The target is a DUF4440 domain-containing protein from Bacteroidota.

Target sequence: METPTKITPQQIEEQEAILLQAMQTSNVALLDKLIHPQLQFTIPTGQVVSKAMDLEGYRSGNMTIESMAPSEQQIQIIGESAVVTVKIDMKGVFLGQPFQGLFRFTRFWKLIDNQWQIVGGSSVQINA

Starting binder, the first template: QDDDDDDEKVNVFGFLEIIILIVIIQQLRRRLEEAGDGDEEAREKLEKELEKLEKAIRRYFDYYKRRYDEEEEDEEEERRRQ

Co-folded model of the target and the binder:
């Protein structure tokens, strides 16, 4: 049995990078590991989305993400939790329609059984 | 109503798909405003596409509103029992 390792912002930077790549490639198996079963995520419409609702979208096959460009990423370590804010410029095609959008995400990570999992968050659209 | 009946094909959109759909609807609305009255066929095509996407996002809202209302009612009933 290993002792608890020190929690660092680099661990969260790595988790965030893995998350963005999994989202961009629709890697549902990896997303399933990164997202806690009790996830609550608020989207710009004001609706709350569960883990099951989030994963269903990646299974449709109608979305192609060309790029997810993060900037202004801030990480706050709070005990065995982390709060992340990040601005993401997203481009791609969905339902045959090209899109480009700019969003700021807030994500809450928690260390559970030596795995970082997303337990909550929100997104807002940025008008640039 | 539309010429197609898509009720049996209701898919649940994930959060990323929904925020992308909001952007696409905004883009189509802008194109419709810019098209003006000079090209009726182009306007009609944009209006039909926009109607399909707005219908899809309304089904999403109705689905999640129902789930939220059901969860709130269950929590209220449990509090009354205690």
């Amino acid at each position: 049995m290993e002792t608890p390792t020190k929690i660092t912002p680099q661990q969260i930077e790595e988790q965030e990078a893995i998350l963005l790549q999994a989202m961009q490639t629709s890697n549902v198996a990896l997303l399933d590991k990164l997202i806690h079963p009790q996830l609550q995520f608020t989207i710009p419409t004001g609706q709350v989305v569960s883990k099951a609702m989030d994963l269903e979208g990646y299974r449709s096959g109608n979305m192609t993400i060309e790029s997810m460009a993060p900037s202004e990423q801030q990480i706050q370590i709070i005990g065995e939790s982390a709060v992340v804010t990040v601005k993401i410029d997203m481009k791609g095609v969905f339902l045959g329609q090209p899109f480009q959008g700019l969003f700021r995400f807030t994500r809450f990570w928690k260390l559970i059984d030596n795995q970082w999992q997303i337990v909550g968050g929100s997104s807002v659209q940025i008008n640039a | 109503q539309d010429d197609d009946d898509d009720d049996e094909k209701v898919n649940v959109f994930g959060f990323l798909e929904i925020i992308i759909l909001i952007v696409i609807i905004q883009q189509l609305r802008r194109r419709l405003e810019e098209a003006g009255d000079g090209d009726e066929e182009a306007r009609e095509k944009l209006e039909k596409e926009l109607e399909k996407l707005e219908k899809a996002i309304r089904r999403y809202f109705d689905y999640y509103k129902r789930r939220y209302d059901e969860e709130e009612e269950d929590e209220e009933e449990e509090r009354r029992r205690q």

None of these binders has been made or assayed; all structures and binding effects are predictions.

## Candidate 1

G14Y, Q26E and R67L replace a binder loop glycine grazing target Met53, Asp54 and Gly57, a glutamine hydrogen-bonded to target Gln125, and an arginine against target Met53. Note: these edits are expected to weaken the complex. No reliable pose emerges; tyrosine may crowd the space glycine leaves open.

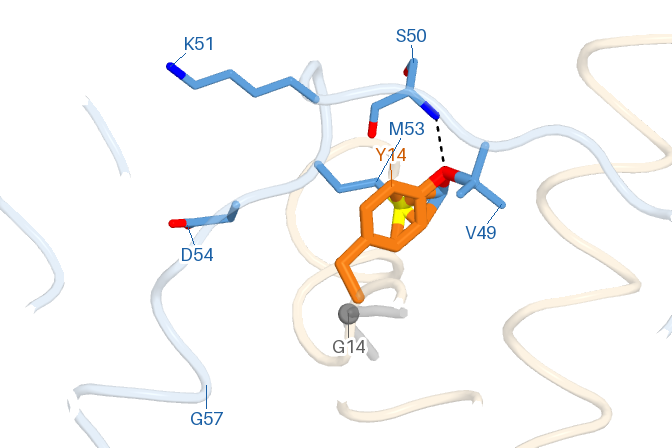
G14Y near target Met53, Asp54 and Gly57, with the old side chain gray, the new orange and target residues blue. Dashes in these pictures mark polar contacts in a single prediction; a bond that most other predictions lack is treated as absent in the text.

## Candidate 2

L16I, I20F and L21D alter helix 2, where Leu16 meets target Met23, Tyr58, Met63, Met68 and Met90, and the other two touch target Phe94. E49Q changes a hydrogen-bond partner of target Gln97. If you make these edits, predicted binding drops sharply. The pose is uncertain, but aspartate plausibly suits this oily surface poorly.

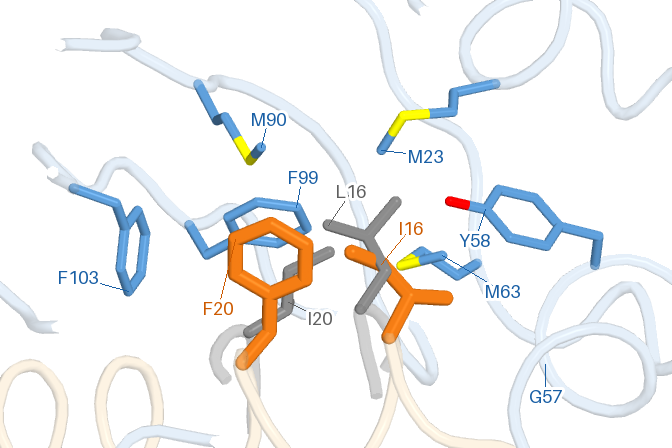
L16I and I20F among target Tyr58, Met63, Met90 and Phe99.

## Candidate 3

F15W, L16W, I19F and I20L rework helix 2's hydrophobic face, whose target partners include Phe41, Tyr58, Phe103 and Phe99, respectively. The variant shows reduced predicted binding. It cannot be placed confidently; the enlarged side chains may together overfill the site.

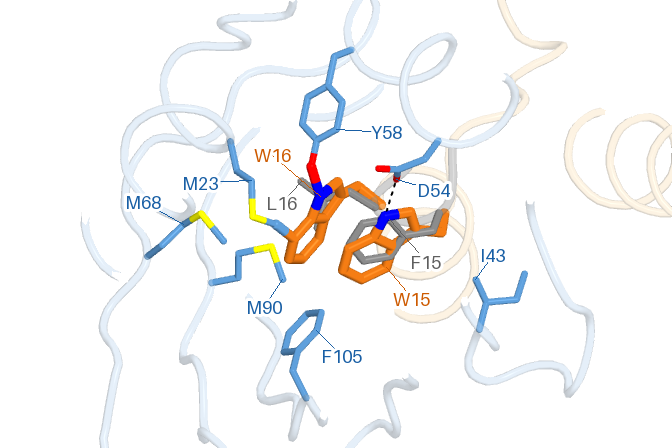
F15W and L16W beside target Ile43, Tyr58 and Phe105.

## Candidate 4

G14L, I24P and Y60E replace the loop glycine, an isoleucine against target Phe94, Gln97 and Phe99, and a tyrosine skimming target Gln47. What they do to modelled binding is weaken it greatly. Contacts are unresolved, though proline, lacking a backbone NH, could disrupt helix 2.

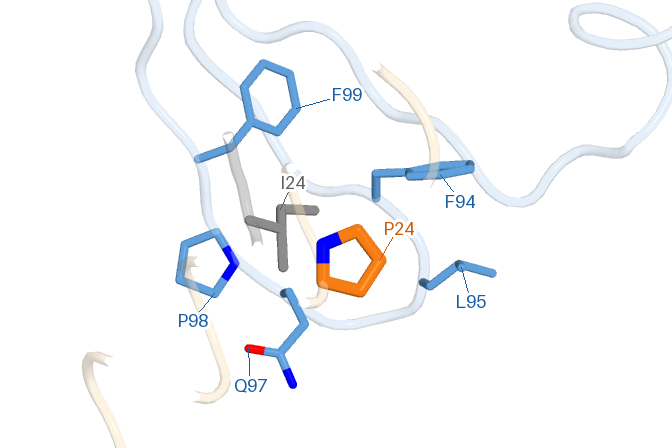
I24P, laid onto the template's pose, near target Phe94, Gln97 and Phe99.

## Candidate 5

E17D shortens a helix 2 glutamate that hydrogen-bonds to target Ser60, while E49Q and R67A change helix 3 partners of target Gln97 and Met53. Note: the set is expected to weaken the complex. No dependable pose results; aspartate may fall short of the target serine.

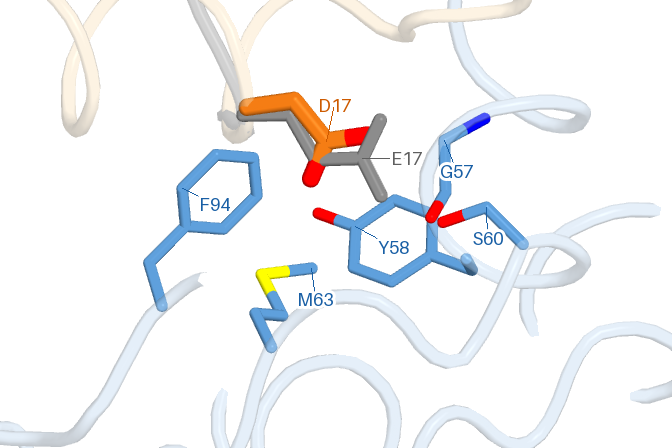
E17D near target Ser60, Met63 and Phe94.

## Candidate 6

I19V trims a helix 2 residue touching target Ile43, Pro44, Met90, Phe103 and Phe105; F61I removes a helix 3 ring against target Thr45 and Gln47. If you make both, predicted binding stays about level. Val19 retains only target Pro44 and Phe103, while Ile61 keeps its partners, suggesting both positions tolerate smaller hydrophobes.

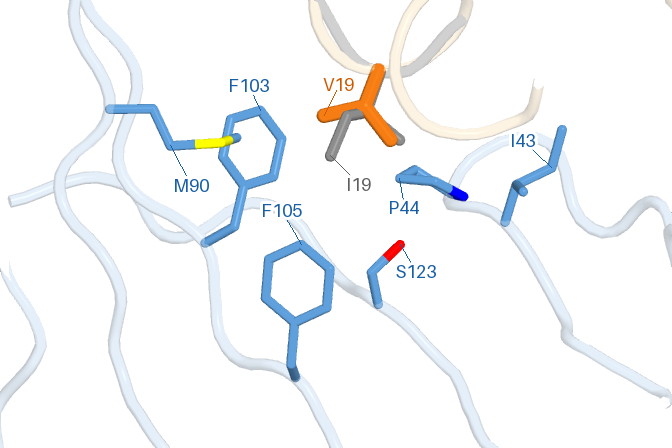
I19V facing target Pro44, Phe103 and Phe105.

## Candidate 7

G14S, I20W, Y60L and Y64W replace the loop glycine, an isoleucine against target Met63, Phe94 and Phe99, and helix 3 tyrosines near target Gln47 and Met53. The variant shows greatly reduced computed binding. Its placement is unreliable; tryptophan may be too bulky for binder position 20.

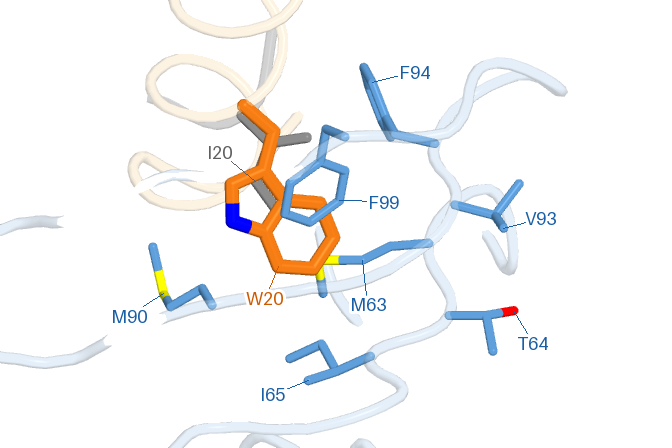
I20W among target Met63, Phe94 and Phe99.

## Candidate 8

L21M, Q27S and K65E change a leucine on target Phe94, a glutamine hydrogen-bonded to the target's Pro98 and Gln100 backbone, and a lysine grazing target Gln47. Their effect on predicted binding is to leave it roughly as is. Met21 holds the contact, Ser27 and Glu65 make no lasting ones, and Ile19 loses target Phe105. The glutamine's bonds appear dispensable here.

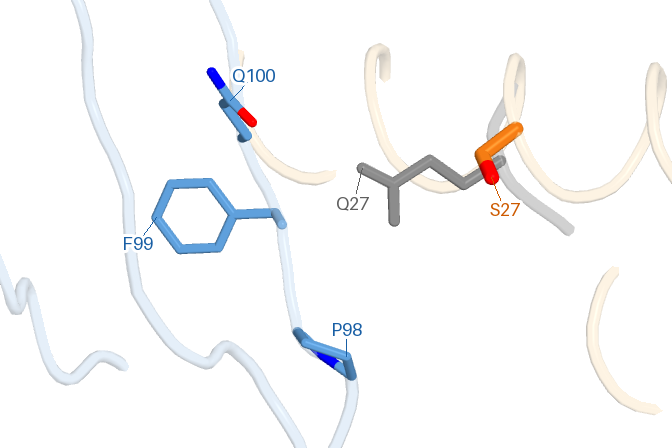
Q27S beside target Pro98, Phe99 and Gln100.

## Candidate 9

I19F enlarges the residue facing target Phe103; E49M and Y60R replace those bonding to target Gln97 and skimming target Gln47. Note: the complex is expected to remain about as strong. Phe19 adds target Ser123, Met49 loses the hydrogen bond, and Arg60 disengages. Binder Tyr63 now bonds to target Glu56, but Phe13 leaves target Phe94, so gains may offset losses.

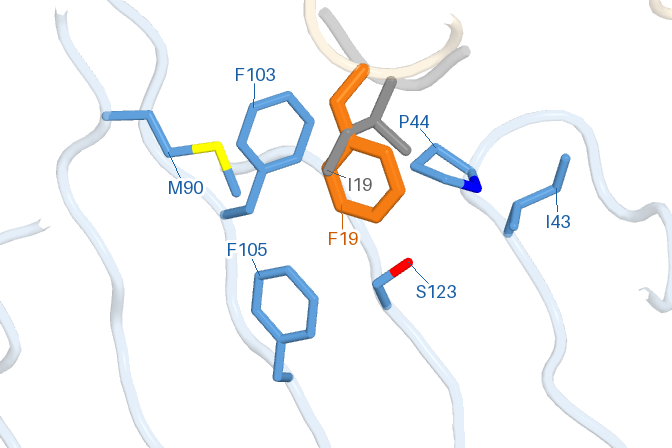
I19F near target Phe103, Phe105 and Ser123.

## Candidate 10

Q26E charges the hydrogen-bond partner of target Gln125, and F61L replaces the ring on target Thr45 and Gln47. If you make this pair, modelled binding essentially stays put. Those contacts persist, presumably because glutamate still accepts a hydrogen bond and leucine supplies enough nonpolar surface.

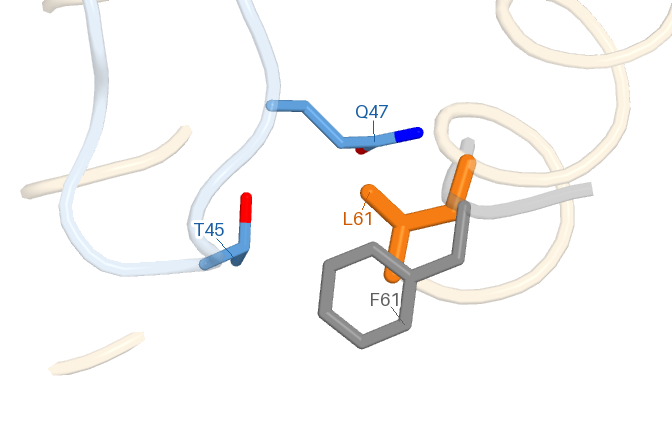
F61L against target Thr45 and Gln47.

## Candidate 11

L16F and E17D edit helix 2 neighbours, one in the target's methionine-rich pocket, the other bonded to target Ser60. The variant shows reduced predicted binding. With no trustworthy pose, a crowded pocket and a lost hydrogen bond both remain possible.

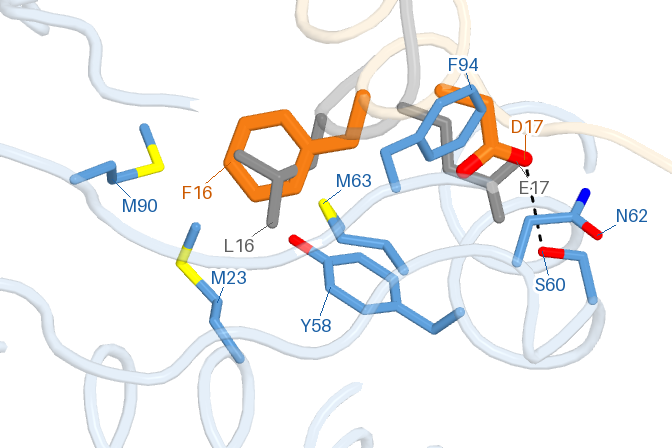
L16F and E17D near target Tyr58, Ser60 and Met63.

## Candidate 12

F15A removes a helix 2 ring touching target Phe41, Ile43, Val49, Asp54 and Phe105. Q26E recurs opposite target Gln125, and L53F enlarges a helix 3 residue grazing target Leu95. What these edits do to predicted binding is strengthen it, and all enter the template.

Ala15 keeps only target Asp54, Glu26 retains its bond, and Phe53 rests on target Leu95 and Gln97. Binder Tyr60 gains a hydrogen bond to target Gln47, while Ile19 loses target Met90. New packing or relieved crowding could explain the gain; neither is isolated.

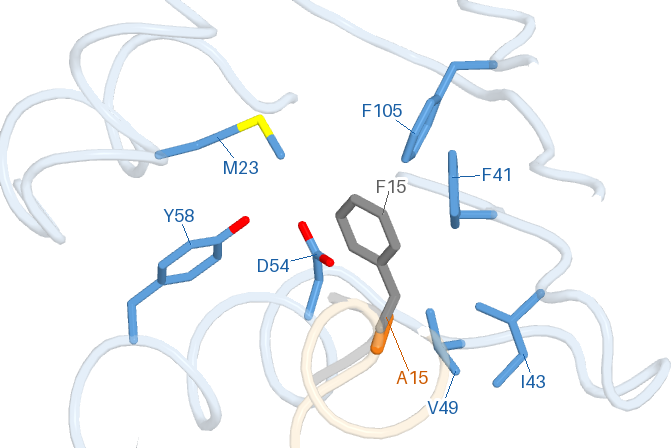
F15A near target Phe41, Asp54 and Phe105.

## Candidate 13

I19L, V23R and I24V alter helix 2 residues along the target's Phe94, Phe99 and Phe103 patch; Y64L replaces a ring on target Met53. Note: the combination is expected to strengthen the complex, and it becomes the template.

Leu19 adds target Ser123, Arg23 hydrogen-bonds to the target's Gln100 backbone, Val24 releases target Phe94, and Leu64 shifts to target Gln47. Ala15's backbone and Glu17 gain bonds to target Asp54 and Asn62, respectively. These polar links may outweigh the packing lost.

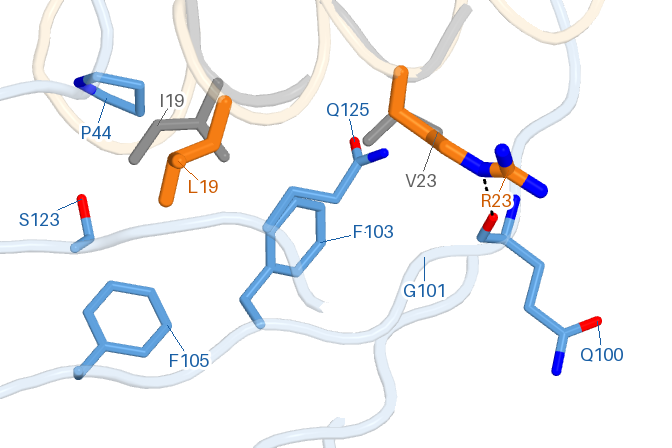
I19L and V23R along target Gln100, Phe103 and Ser123.

## Candidate 14

F13L replaces a loop ring on target Phe94; R23Q shortens the arginine bonded to target Gln100. If you make both, predicted binding goes down. Gln23 keeps that bond and adds one to target Gln125, but Leu13 merely brushes the target, and Gln27 loses its bond to target Pro98. Losing aromatic packing or arginine's charge may be responsible.

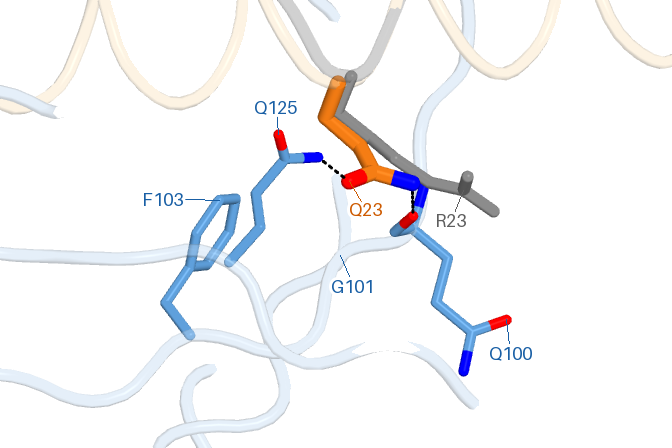
R23Q near target Gln100, Gly101 and Gln125.

## Candidate 15

R23N and V24W change residues contacting target Gln100 and Phe99; Y60I and L64S change those near target Val49 and Gln47. The variant shows far weaker modelled binding. Asn23 and Ser64 form hydrogen bonds, but Trp24 only grazes target Pro98, and the bonds to target Asp54 and Asn62 vanish. Tryptophan may fail to fit, unsettling helix 2.

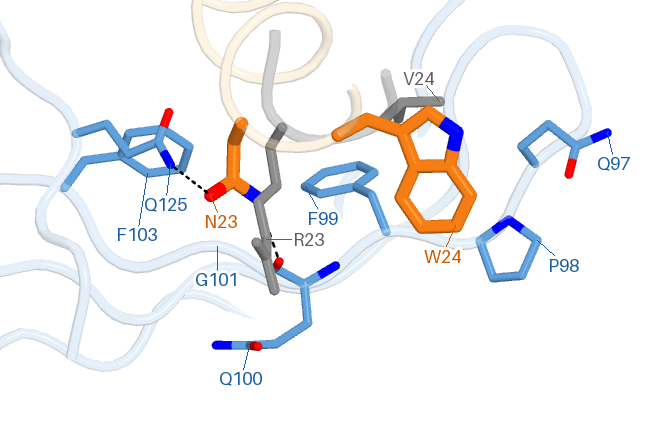
R23N and V24W beside target Pro98, Phe99 and Gln100.

## Candidate 16

F13L, L16Q, E49Q and F61M replace residues at target Phe94, the methionine-rich pocket, Gln97 and Thr45, respectively. Their predicted effect is to weaken binding severely. Leu13 and Met61 keep their partners and Gln49 bonds to target Gln97, but Gln16 loses target Met23 and Tyr58. Burying a polar amide there is probably costly.

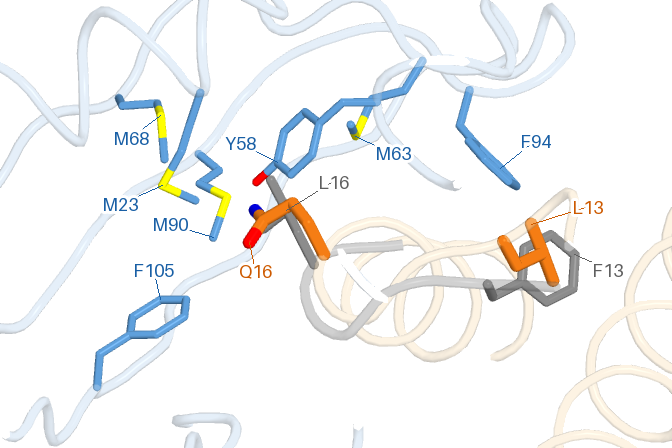
L16Q and F13L near target Met23, Tyr58 and Phe94.

## Candidate 17

K52R and A56V sit on helix 3, where the lysine skims target Leu95 and the alanine has no consistent partner. Note: the pair is expected to strengthen the complex, and both join the template. Arg52 hydrogen-bonds to the backbone of target Leu95, Val56 nestles against that residue, and Tyr60 engages target Thr45 and Gln47. Greater reach and bulk likely close a gap.

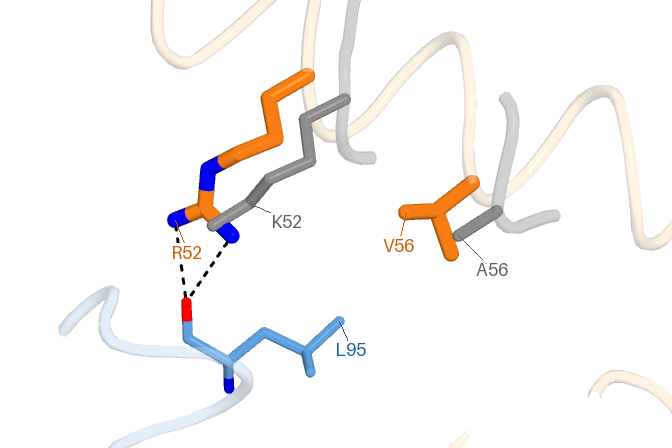
K52R and A56V around target Leu95.

## Candidate 18

D3E, in a loop, and E72D, on helix 3, swap acidic residues with no stable target contact. If you make them, computed binding hardly moves. Neither replacement engages the target, which probably explains why.

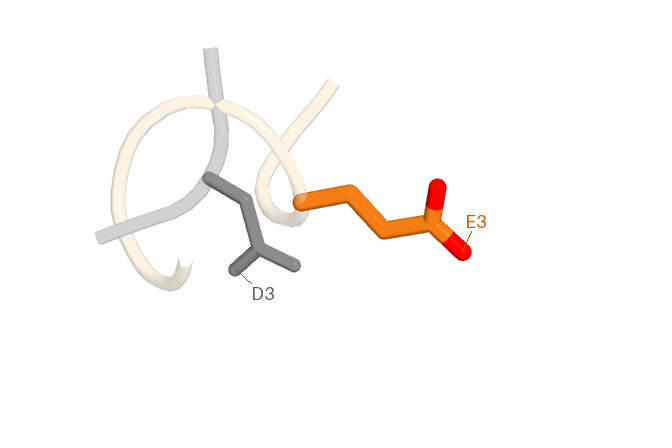
D3E, with no target residue close enough to draw.

## The resulting design

The best design is candidate 17, predicted to bind far better than the start through a confidently modelled interface. It carries F15A, I19L, V23R, I24V, Q26E, K52R, L53F, A56V and Y64L.

Final sequence: QDDDDDDEKVNVFGALEILILIRVIEQLRRRLEEAGDGDEEAREKLEKELERFEKVIRRYFDYLKRRYDEEEEDEEEERRRQ

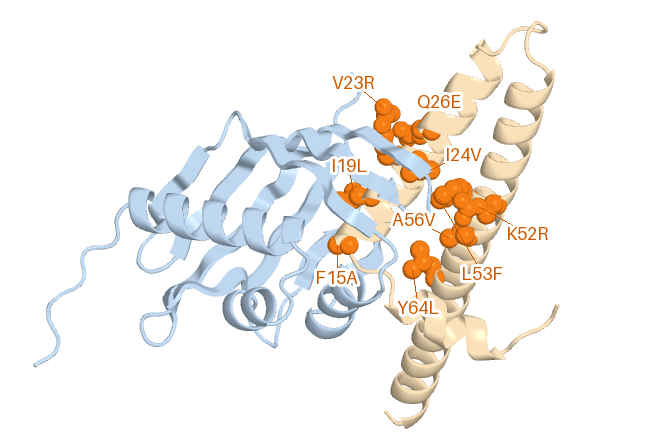
The final complex, target pale blue and binder pale orange, with side chains that differ from the start as orange spheres.

The predictions favor moderately sized hydrophobes along binder helix 2: Leu16 against target Tyr58, Met63 and Met90, and Leu19, Ile20 and Val24 along the target's phenylalanines. Position 19 tolerates several sizes, and alanine suffices at 15. Around this core they favor long polar side chains, with Glu17 reaching target Ser60 and Asn62, and Arg23 the target's Gln100 backbone. On helix 3, they favor Arg52, Phe53 and Val56 around target Leu95, with Tyr60 at target Thr45 and Gln47.

They disfavor binders that replace Gly14, Leu16 or Ile20, shorten Glu17 or Arg23, lose the Phe13 ring, or put proline or tryptophan at 24. Every candidate combines edits, so these individual preferences remain inferences.